# Shaping an antibody against a C-type lysozyme inhibitor domain-containing protein

Our target was a C-type lysozyme inhibitor domain-containing protein: MTKPILAAVLATALLAPTASHAVETSLQIQLGAQSDFERRTMVYDCATEAPVTVTYINAAPNFLALVPIAEQPEPLIFVSLISGSGVRYASGQWIWWSKGAEASLYDATLGEDAEPVLACSEVNNTP

We started from this antibody Fv, numbered sequentially along each chain: VH: QVQLVQSGAEVKKPGASVKVSCKASGYTFTDDSTHWVRQAPGQGLEWIGYIYDGNGRTYYNQKFKNRVTMTRDTSTSTAYMELSRLRSEDTAVYYCARDDPSAKPFHDGFAIWGQGTTLTVSS VL: DIQMTQSPSSLSASVGDRVTITCKASQSVSKYGVNWLNWYQQKPGKAPKLLIYAASRLASGVPSRFSGSGSGTDFTLTISPVQAEDFATYYCQQTSDPPFTFGAGTKLELK

Predicted starting complex, target first:
Amino acid sequence: MTKPILAAVLATALLAPTASHAVETSLQIQLGAQSDFERRTMVYDCATEAPVTVTYINAAPNFLALVPIAEQPEPLIFVSLISGSGVRYASGQWIWWSKGAEASLYDATLGEDAEPVLACSEVNNTP
Amino acid sequence: QVQLVQSGAEVKKPGASVKVSCKASGYTFTDDSTHWVRQAPGQGLEWIGYIYDGNGRTYYNQKFKNRVTMTRDTSTSTAYMELSRLRSEDTAVYYCARDDPSAKPFHDGFAIWGQGTTLTVSS
Amino acid sequence: DIQMTQSPSSLSASVGDRVTITCKASQSVSKYGVNWLNWYQQKPGKAPKLLIYAASRLASGVPSRFSGSGSGTDFTLTISPVQAEDFATYYCQQTSDPPFTFGAGTKLELK
């Protein structure tokens, strides 16, 4: 003789919105089955206010560079290209080219003769 | 002076393997790639593949993918190419090549070549 | 694979002549605003020598009588004036997409 309450409880539960905070996105990728995994962090002087830190991930056959790009909140993921000279990595229009202690950032939409957006040299090789 | 010096001539039977060396001097070995190119007698040039000497990344021409292995030893500044299951058609001069150490991005010319290694495959 | 077709397969010339060698790619070799096309000279028993890279740029130490032109799929090596040391075989190569294929070669002979 006491059953009027069930509908009110269900209606309240269904009408309460849950606020959701910004969700950080993560992705776990298995990078190859080879035993040759290397993560290497390089610090470059690019004539900017702060040094540029690039993380290279060498996990054959996958070769990536995490490169900070101006106005991006996180480093962009660059995928290596097959190239005849140095190592070129691409993310959209951006090309990160490394050769020895030197590295450069290019906007590929500007053509072969454009100046690099960043011209960089490895820092801290001095005792 | 930038230089690539290859190992000497090889004579092999069908079904064997060969390993050719390419020693670099006069520049930092780990800064760039070593390419391998062959030339059969009286024929043109054929690209086999490359290894980036800094991290060991390889890419092989699909024609050779199951028979070729490229490696390098950074302590001796030496790149290697091994070709297995040899056939008479593998008789050729094998070259290693690299770009100019001072080359700029977007310029992929093979400026520096080894002297070549003659491989003869005969029964 | 990108096929590289050279023509002619051979030609004869005299010292002082202007010669033109063509190279056609089966698909475009332009990427990132660059024509990924190289030219090499090879003499018998020797390794190839880089003449031209990026379709039109002279390699170090190459005389200005060598010039390259073209874009996309159609490329030309010009030698003017031909010198005695220029009789050799010439190869084009693309480095746009692996495999980095060569043309079959053009033999330049003394007339």
């Amino acid at each position: 003789m006491t059953k009027p309450i069930l509908a009110a409880v269900l209606a309240t539960a269904l009408l309460a919105p849950t606020a959701s905070h910004a969700v950080e996105t993560s992705l776990q990728i298995q990078l190859g089955a080879q035993s040759d995994f290397e993560r290497r962090t390089m610090v470059y002087d690019c004539a900017t206010e702060a040094p540029v830190t690039v993380t290279y991930i060498n996990a054959a056959p996958n070769f990536l560079a995490l490169v900070p790009i101006a106005e991006q909140p996180e480093p962009l993921i660059f995928v290596s290209l097959i190239s005849g000279s140095g190592v070129r990595y691409a993310s959209g229009q951006w090309i990160w080219w490394s050769k020895g202690a030197e590295a450069s950032l290019y906007d590929a939409t500007l053509g072969e003769d454009a100046e690099p957006v960043l011209a960089c040299s490895e820092v801290n090789n001095t005792p | 002076q930038v230089q690539l010096v290859q190992s000497g001539a090889e004579v092999k039977k069908p079904g064997a393997s060969v390993k050719v060396s390419c020693k670099a001097s006069g520049y930092t070995f780990t800064d760039d790639s070593t390419h391998w190119v062959r030339q059969a007698p009286g024929q043109g040039l054929e690209w086999i593949g490359y290894i980036y000497d800094g991290n060991g990344r390889t890419y092989y021409n699909q024609k050779f993918k199951n028979r070729v292995t490229m490696t390098r030893d950074t302590s001796t500044s030496t790149a290697y190419m091994e070709l297995s299951r040899l056939r008479s058609e593998d008789t050729a001069v094998y070259y290693c090549a690299r770009d100019d150490p001072s080359a700029k991005p977007f310029h992929d010319g093979f400026a520096i070549w080894g002297q070549g290694t003659t491989l003869t495959v005969s029964s | 694979d990108i096929q590289m077709t050279q023509s002619p397969s051979s030609l004869s010339a005299s010292v002082g002549d202007r010669v033109t060698i063509t190279c056609k790619a089966s698909q475009s070799v332009s990427k990132y605003g660059v024509n990924w096309l190289n030219w090499y000279q090879q003499k018998p028993g020797k390794a190839p020598k880089l003449l031209i890279y990026a379709a039109s740029r002279l390699a170090s130490g190459v005389p200005s009588r060598f010039s390259g032109s073209g874009s996309g799929t159609d490329f030309t090596l010009t030698i003017s004036p031909v010198q005695a040391e220029d009789f050799a075989t010439y190869y084009c190569q693309q480095t746009s997409d692996p495999p980095f294929t060569f043309g079959a070669g053009t033999k330049l002979e003394l007339k």

However plausible they sound, all the structures and binding effects here were computed, not measured.

## Around the target's Ile82 to Gly86 loop

The first mutant was heavy Asp99Val, in CDR-H3, where the aspartate had touched and hydrogen-bonded to target Ser85. Predicted binding rose, and this became the current lead. Valine gave up the bond but still rested against Ser85, so a small nonpolar group may have suited the spot better than a charge.

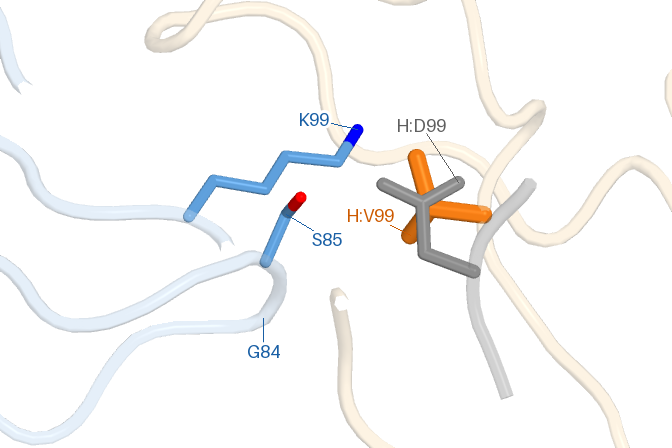
Heavy Asp99Val, with the old side chain gray, the new one orange, and target Gly84, Ser85 and Lys99 blue. The close-ups each come from a single predicted structure, whose polar contacts are dashed; the discussion ignores those that don't recur across predictions.

Next came light Gly33Asn/Phe100Trp. The CDR-L1 glycine had grazed target Glu112, and the CDR-L3 phenylalanine had covered target Ile82, Ser83 and Gly84. In the model, this looked like a better binder, and both swaps were carried forward. Tryptophan covered the same residues, while asparagine added a hydrogen bond to the backbone of target Ala108. Either could have helped.

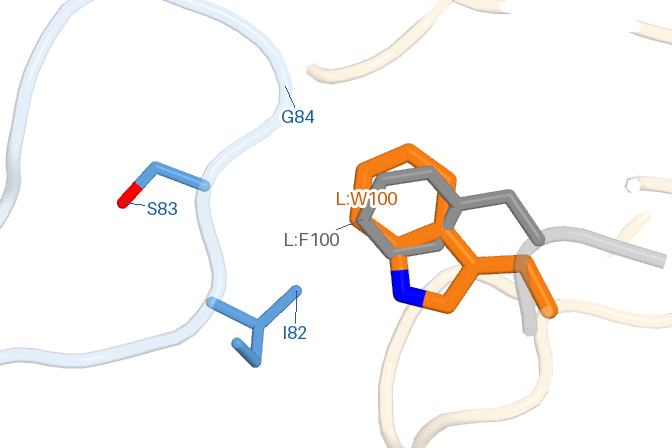
Light Phe100Trp beside target Ile82, Ser83 and Gly84.

Heavy Asp32His/Ser102Trp changed two loops. In CDR-H1, the aspartate had hydrogen-bonded to target Ser85 and the Gly86 backbone and formed a salt bridge with target Lys99; the CDR-H3 serine had no lasting partner. The expected effect was weaker binding. Histidine kept only the Ser85 bond and tryptophan found no stable contact, making the lost charge pair a plausible cause.

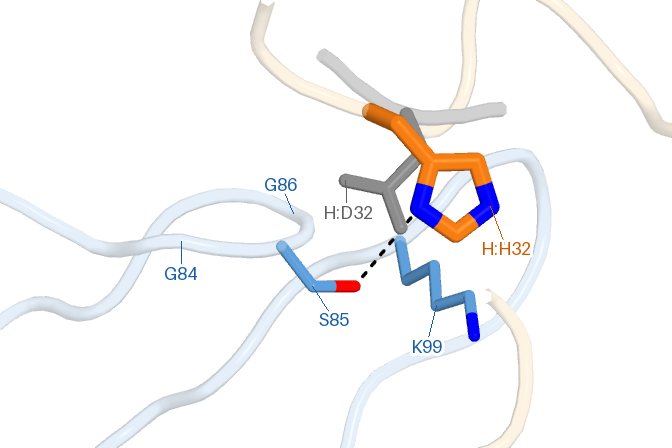
Heavy Asp32His near target Ser85, Gly86 and Lys99.

## The target's charged residues and their neighbors

In heavy Tyr52Trp/light Arg57Leu, the CDR-H2 tyrosine had lain against target Gly86 and Val87, and the CDR-L2 arginine had formed salt bridges with target Glu112 and Asp113. Predicted binding dropped sharply. Tryptophan lost Gly86, and leucine hardly reached the two acids, but this pairing could not tell us which mattered.

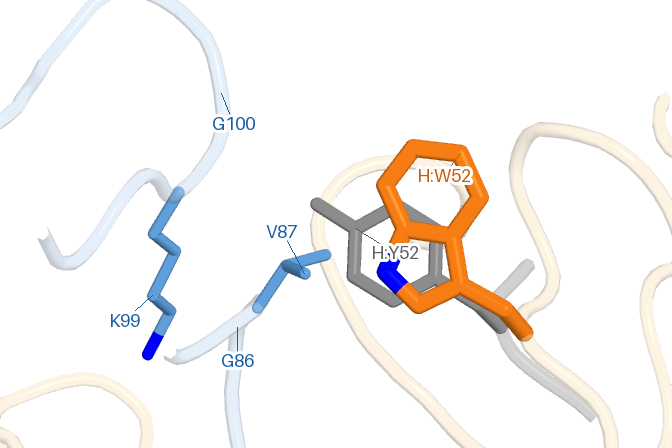
Heavy Tyr52Trp beside target Gly86 and Val87.

Heavy Asp32Gly/Ser33Met replaced the partner of target Lys99 and a neighboring serine that had skimmed target Gly84. The modelled mutant looked like a worse binder than the current lead. Methionine settled against Gly84, but glycine held nothing, and the new packing apparently could not repay the aspartate's lost bonds.

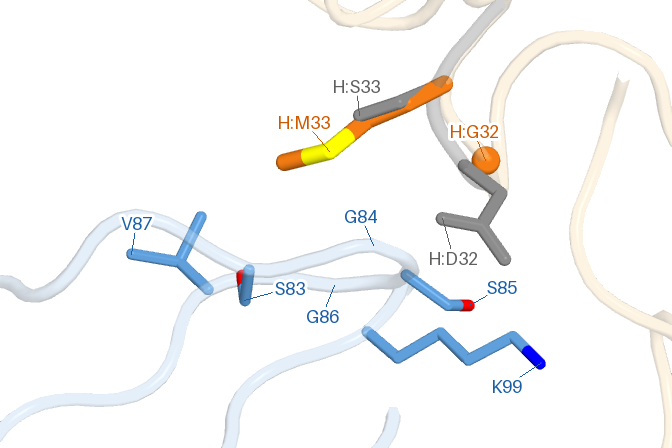
Heavy Asp32Gly/Ser33Met with target Gly84, Ser85, Gly86 and Lys99.

Heavy Asp32Ser/light Asn33Ser changed that same aspartate and the asparagine bonded to target Ala108. The predicted effect was much weaker binding. The light serine preserved its backbone bond, whereas the heavy serine made no steady contact, so suspicion again fell on losing the aspartate.

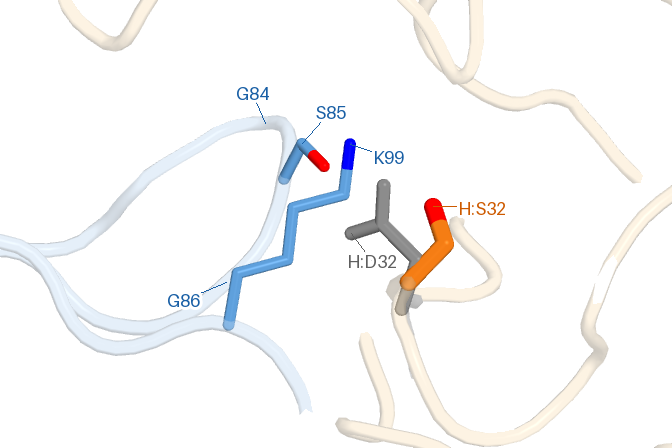
Heavy Asp32Ser near target Ser85, Gly86 and Lys99.

Heavy Asp32Thr/Val99Arg replaced the aspartate along with the valine lying against target Gly84 and Ser85. Computed binding fell steeply. The antibody could not be placed reliably on the target, so we had no contacts to explain the result.

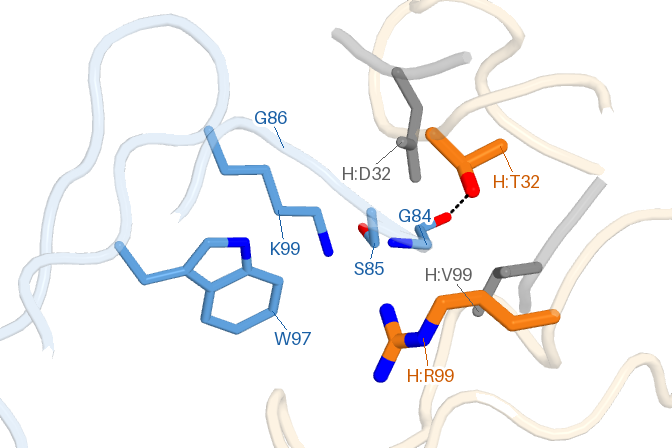
Heavy Asp32Thr/Val99Arg with target Gly84, Ser85 and Lys99.

Light Arg57Phe/Pro98Ala exchanged the arginine paired with target Glu112 and Asp113, and a CDR-L3 proline touching target Ile82. In prediction it looked neither better nor worse than the current lead, which stayed. Phenylalanine lay against both acids, while alanine scarcely reached Ile82. The salt bridges therefore seemed dispensable, at least with a broad ring in their place.

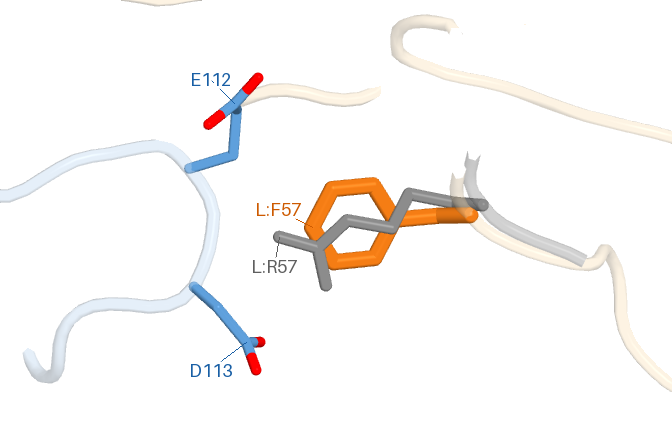
Light Arg57Phe beside target Glu112 and Asp113.

## Target Gly84, Ser85 and the hydrophobic patches

Then came heavy Val99Ile/light Tyr32Phe. The valine had sat against target Gly84 and Ser85, and the CDR-L1 tyrosine on a patch of target Leu81, Ala90, Ile95 and Ala108. Binding was expected to get much weaker. Both new residues kept the same partners, so contacts did not explain it, though isoleucine's extra carbon may have crowded the loop.

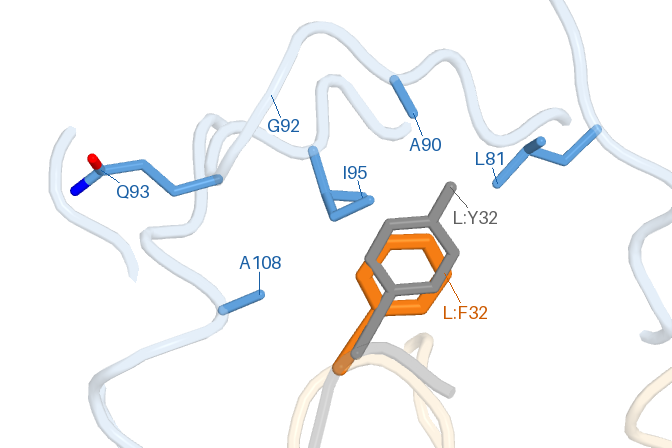
Light Tyr32Phe among target Leu81, Ala90, Ile95 and Ala108.

In heavy His35Arg/Tyr59Leu, the CDR-H1 histidine had hydrogen-bonded to the backbone of target Gly84, and the CDR-H2 tyrosine had touched target Ile82. Predicted binding dropped a long way. Leucine still reached Ile82, but arginine lost the backbone bond. A long, charged side chain perhaps fitted poorly there, although neither swap was tested alone.

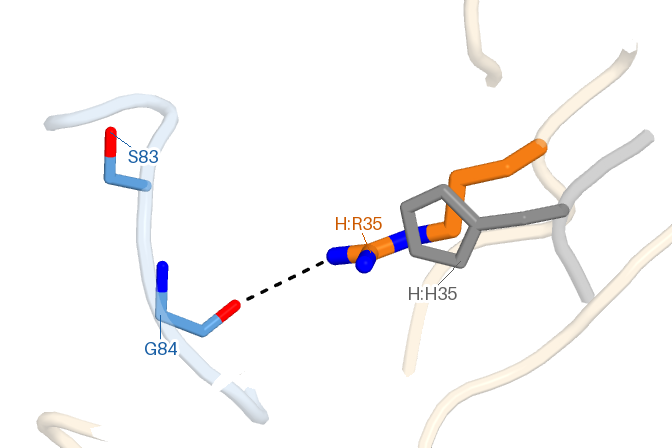
Heavy His35Arg beside target Ser83 and Gly84.

Heavy Val99Leu changed only the residue against target Gly84 and Ser85. In the model, it looked like a far worse binder than the current lead. Leucine touched the same two residues, which left size or shape as the likely reason: there may have been room for valine and little more.

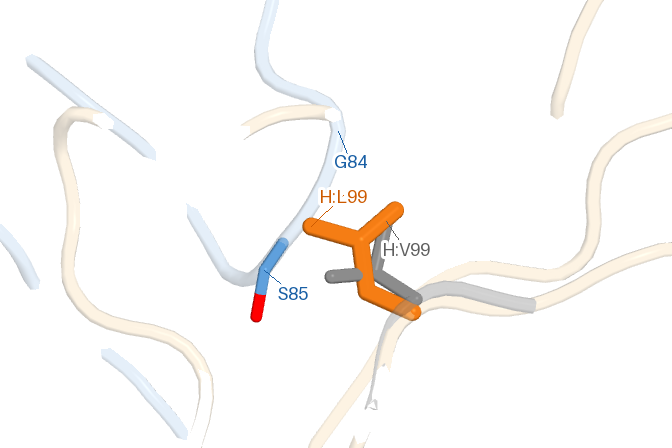
Heavy Val99Leu beside target Gly84 and Ser85.

Heavy Arg57Met/Lys104Gly replaced a CDR-H2 arginine resting on target Phe63 and a CDR-H3 lysine grazing target Trp97. The predicted effect was stronger binding, and both swaps joined the current lead. Methionine spread across target Phe63, Ser80 and Val87, the glycine backbone bonded to target Ser85, and heavy Ser33 gained bonds to the backbone of target Ser83 and Gly84. Methionine plausibly suited that largely greasy surface, while glycine may have let CDR-H3 bend closer; we could not divide the credit.

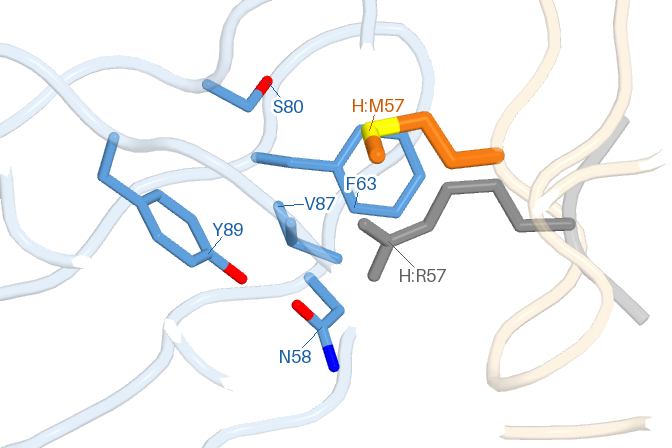
Heavy Arg57Met near target Phe63, Ser80 and Val87.

## Between target Ser85 and Lys99

Heavy Asp32His was then tried alone. In the current lead, the aspartate held target Lys99 and the Gly86 backbone. Predicted binding fell sharply. Histidine traded both interactions for a bond to target Ser85, and heavy Ser33 lost its bonds to the target loop. The aspartate thus appeared to supply a matching charge and perhaps to position its neighbor.

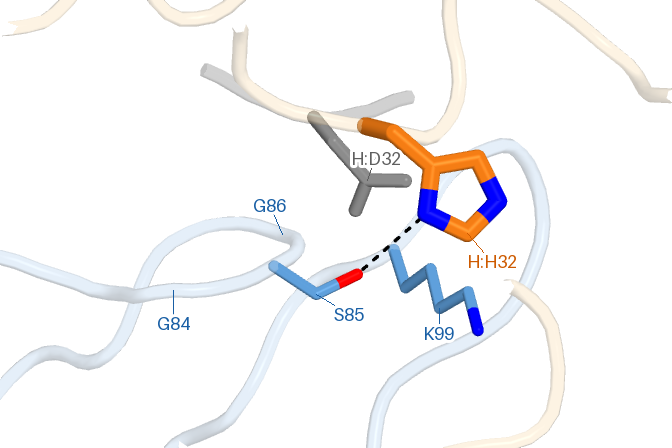
Heavy Asp32His with target Gly84, Ser85, Gly86 and Lys99.

Heavy Gly104Arg replaced the glycine whose backbone bonded to target Ser85. The modelled mutant looked far worse than the current lead. Arginine merely brushed target Asp113, and the Ser85 bond vanished, as did one between heavy Ala103 and target Lys99. Like the original lysine, a long basic residue probably suited this turn less well than glycine.

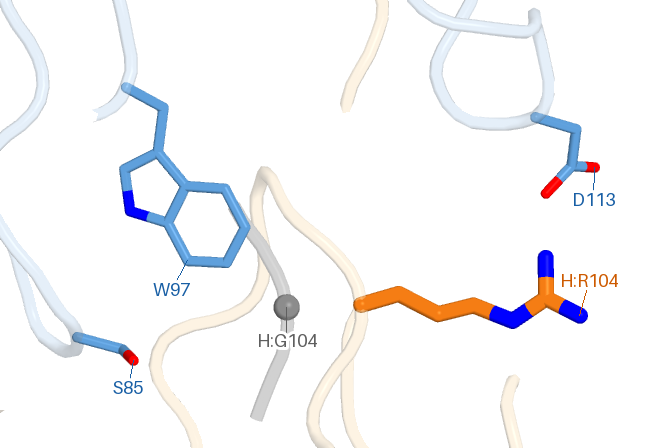
Heavy Gly104Arg with target Ser85, Trp97 and Asp113.

## CDR-L1 and the surface around target Ala108

Light Tyr32Phe, now alone, removed the hydroxyl from the ring on target Leu81, Ala90, Ile95 and Ala108. Binding was predicted to get neither stronger nor weaker, and tyrosine stayed. Phenylalanine kept all those contacts, so the hydroxyl seemed unnecessary. That also pointed to heavy Val99Ile as the costly half of the earlier pair.

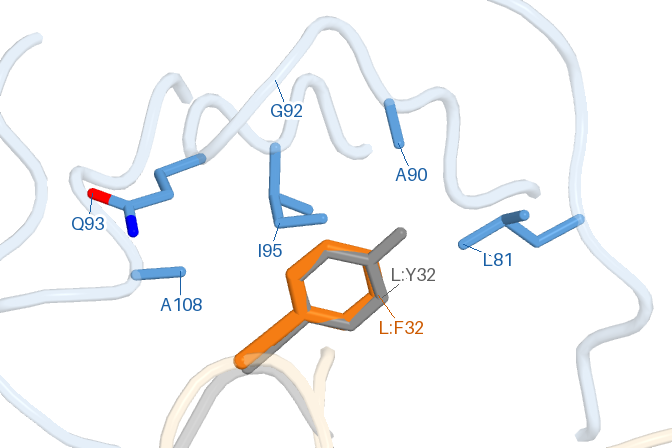
Light Tyr32Phe beside target Leu81, Ala90, Ile95 and Ala108.

Light Tyr32Gly took the whole side chain off that patch. Computed binding dropped steeply. Glycine only skimmed target Ala108 and Gly111, suggesting that the ring had earned its place by covering hydrophobic surface.

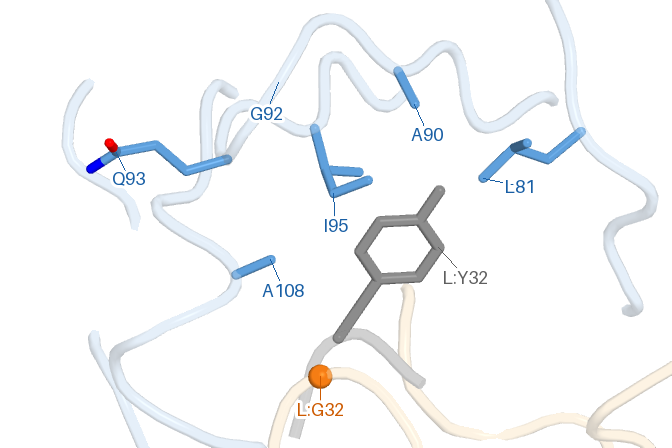
Light Tyr32Gly with target Leu81, Ala90, Ile95 and Ala108.

Heavy Val99Asp/light Asn33Gly restored two starting residues. The valine had touched target Gly84 and Ser85, and the asparagine by now bonded to the backbone of target Ala108 and Thr109. In prediction, this looked like a worse binder than the current lead. Aspartate kept the packing, but glycine lost the bonds. That loss, the cost of burying a charge, or both could have been responsible.

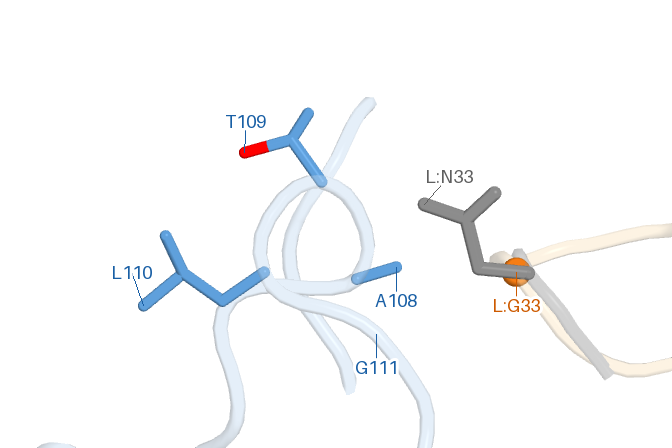
Light Asn33Gly beside target Ala108 and Thr109.

## The whole interface

The best design carried heavy Arg57Met/Asp99Val/Lys104Gly and light Gly33Asn/Phe100Trp. Its interface was modelled with confidence, and it was predicted to bind far better than the start.

Its sequence was: VH: QVQLVQSGAEVKKPGASVKVSCKASGYTFTDDSTHWVRQAPGQGLEWIGYIYDGNGMTYYNQKFKNRVTMTRDTSTSTAYMELSRLRSEDTAVYYCARVDPSAGPFHDGFAIWGQGTTLTVSS VL: DIQMTQSPSSLSASVGDRVTITCKASQSVSKYNVNWLNWYQQKPGKAPKLLIYAASRLASGVPSRFSGSGSGTDFTLTISPVQAEDFATYYCQQTSDPPWTFGAGTKLELK

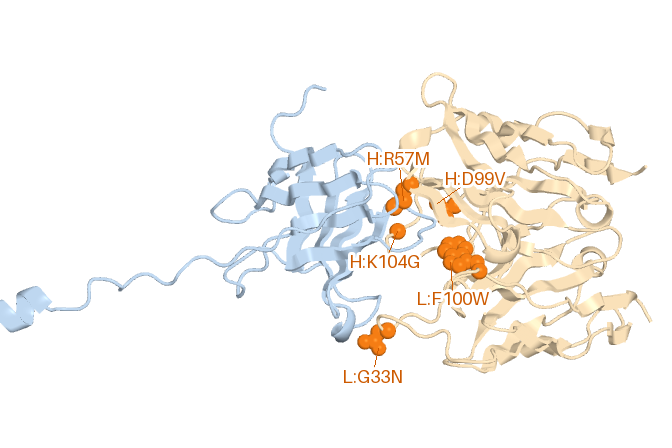
The final complex, with the target pale blue, the binder pale orange, and side chains that differ from the start as orange spheres.

So what did this target want? Around its Ile82 to Gly86 loop, the predictions favored aspartate at heavy 32 to pair with target Lys99, a compact valine at heavy 99, and glycine at heavy 104. On the hydrophobic patch by target Ile95, they favored an aromatic ring at light 32, either tyrosine or phenylalanine. Methionine at heavy 57, asparagine at light 33 and tryptophan at light 100 were also favored, though only in paired swaps, as was keeping heavy His35, Tyr52 and Tyr59. Light 57 and 98 appeared more forgiving, accepting phenylalanine and alanine together.

What the predictions argued against was replacing heavy Asp32, putting extra bulk or a charge at heavy 99, placing a long basic side chain at heavy 104, or stripping the ring from light 32.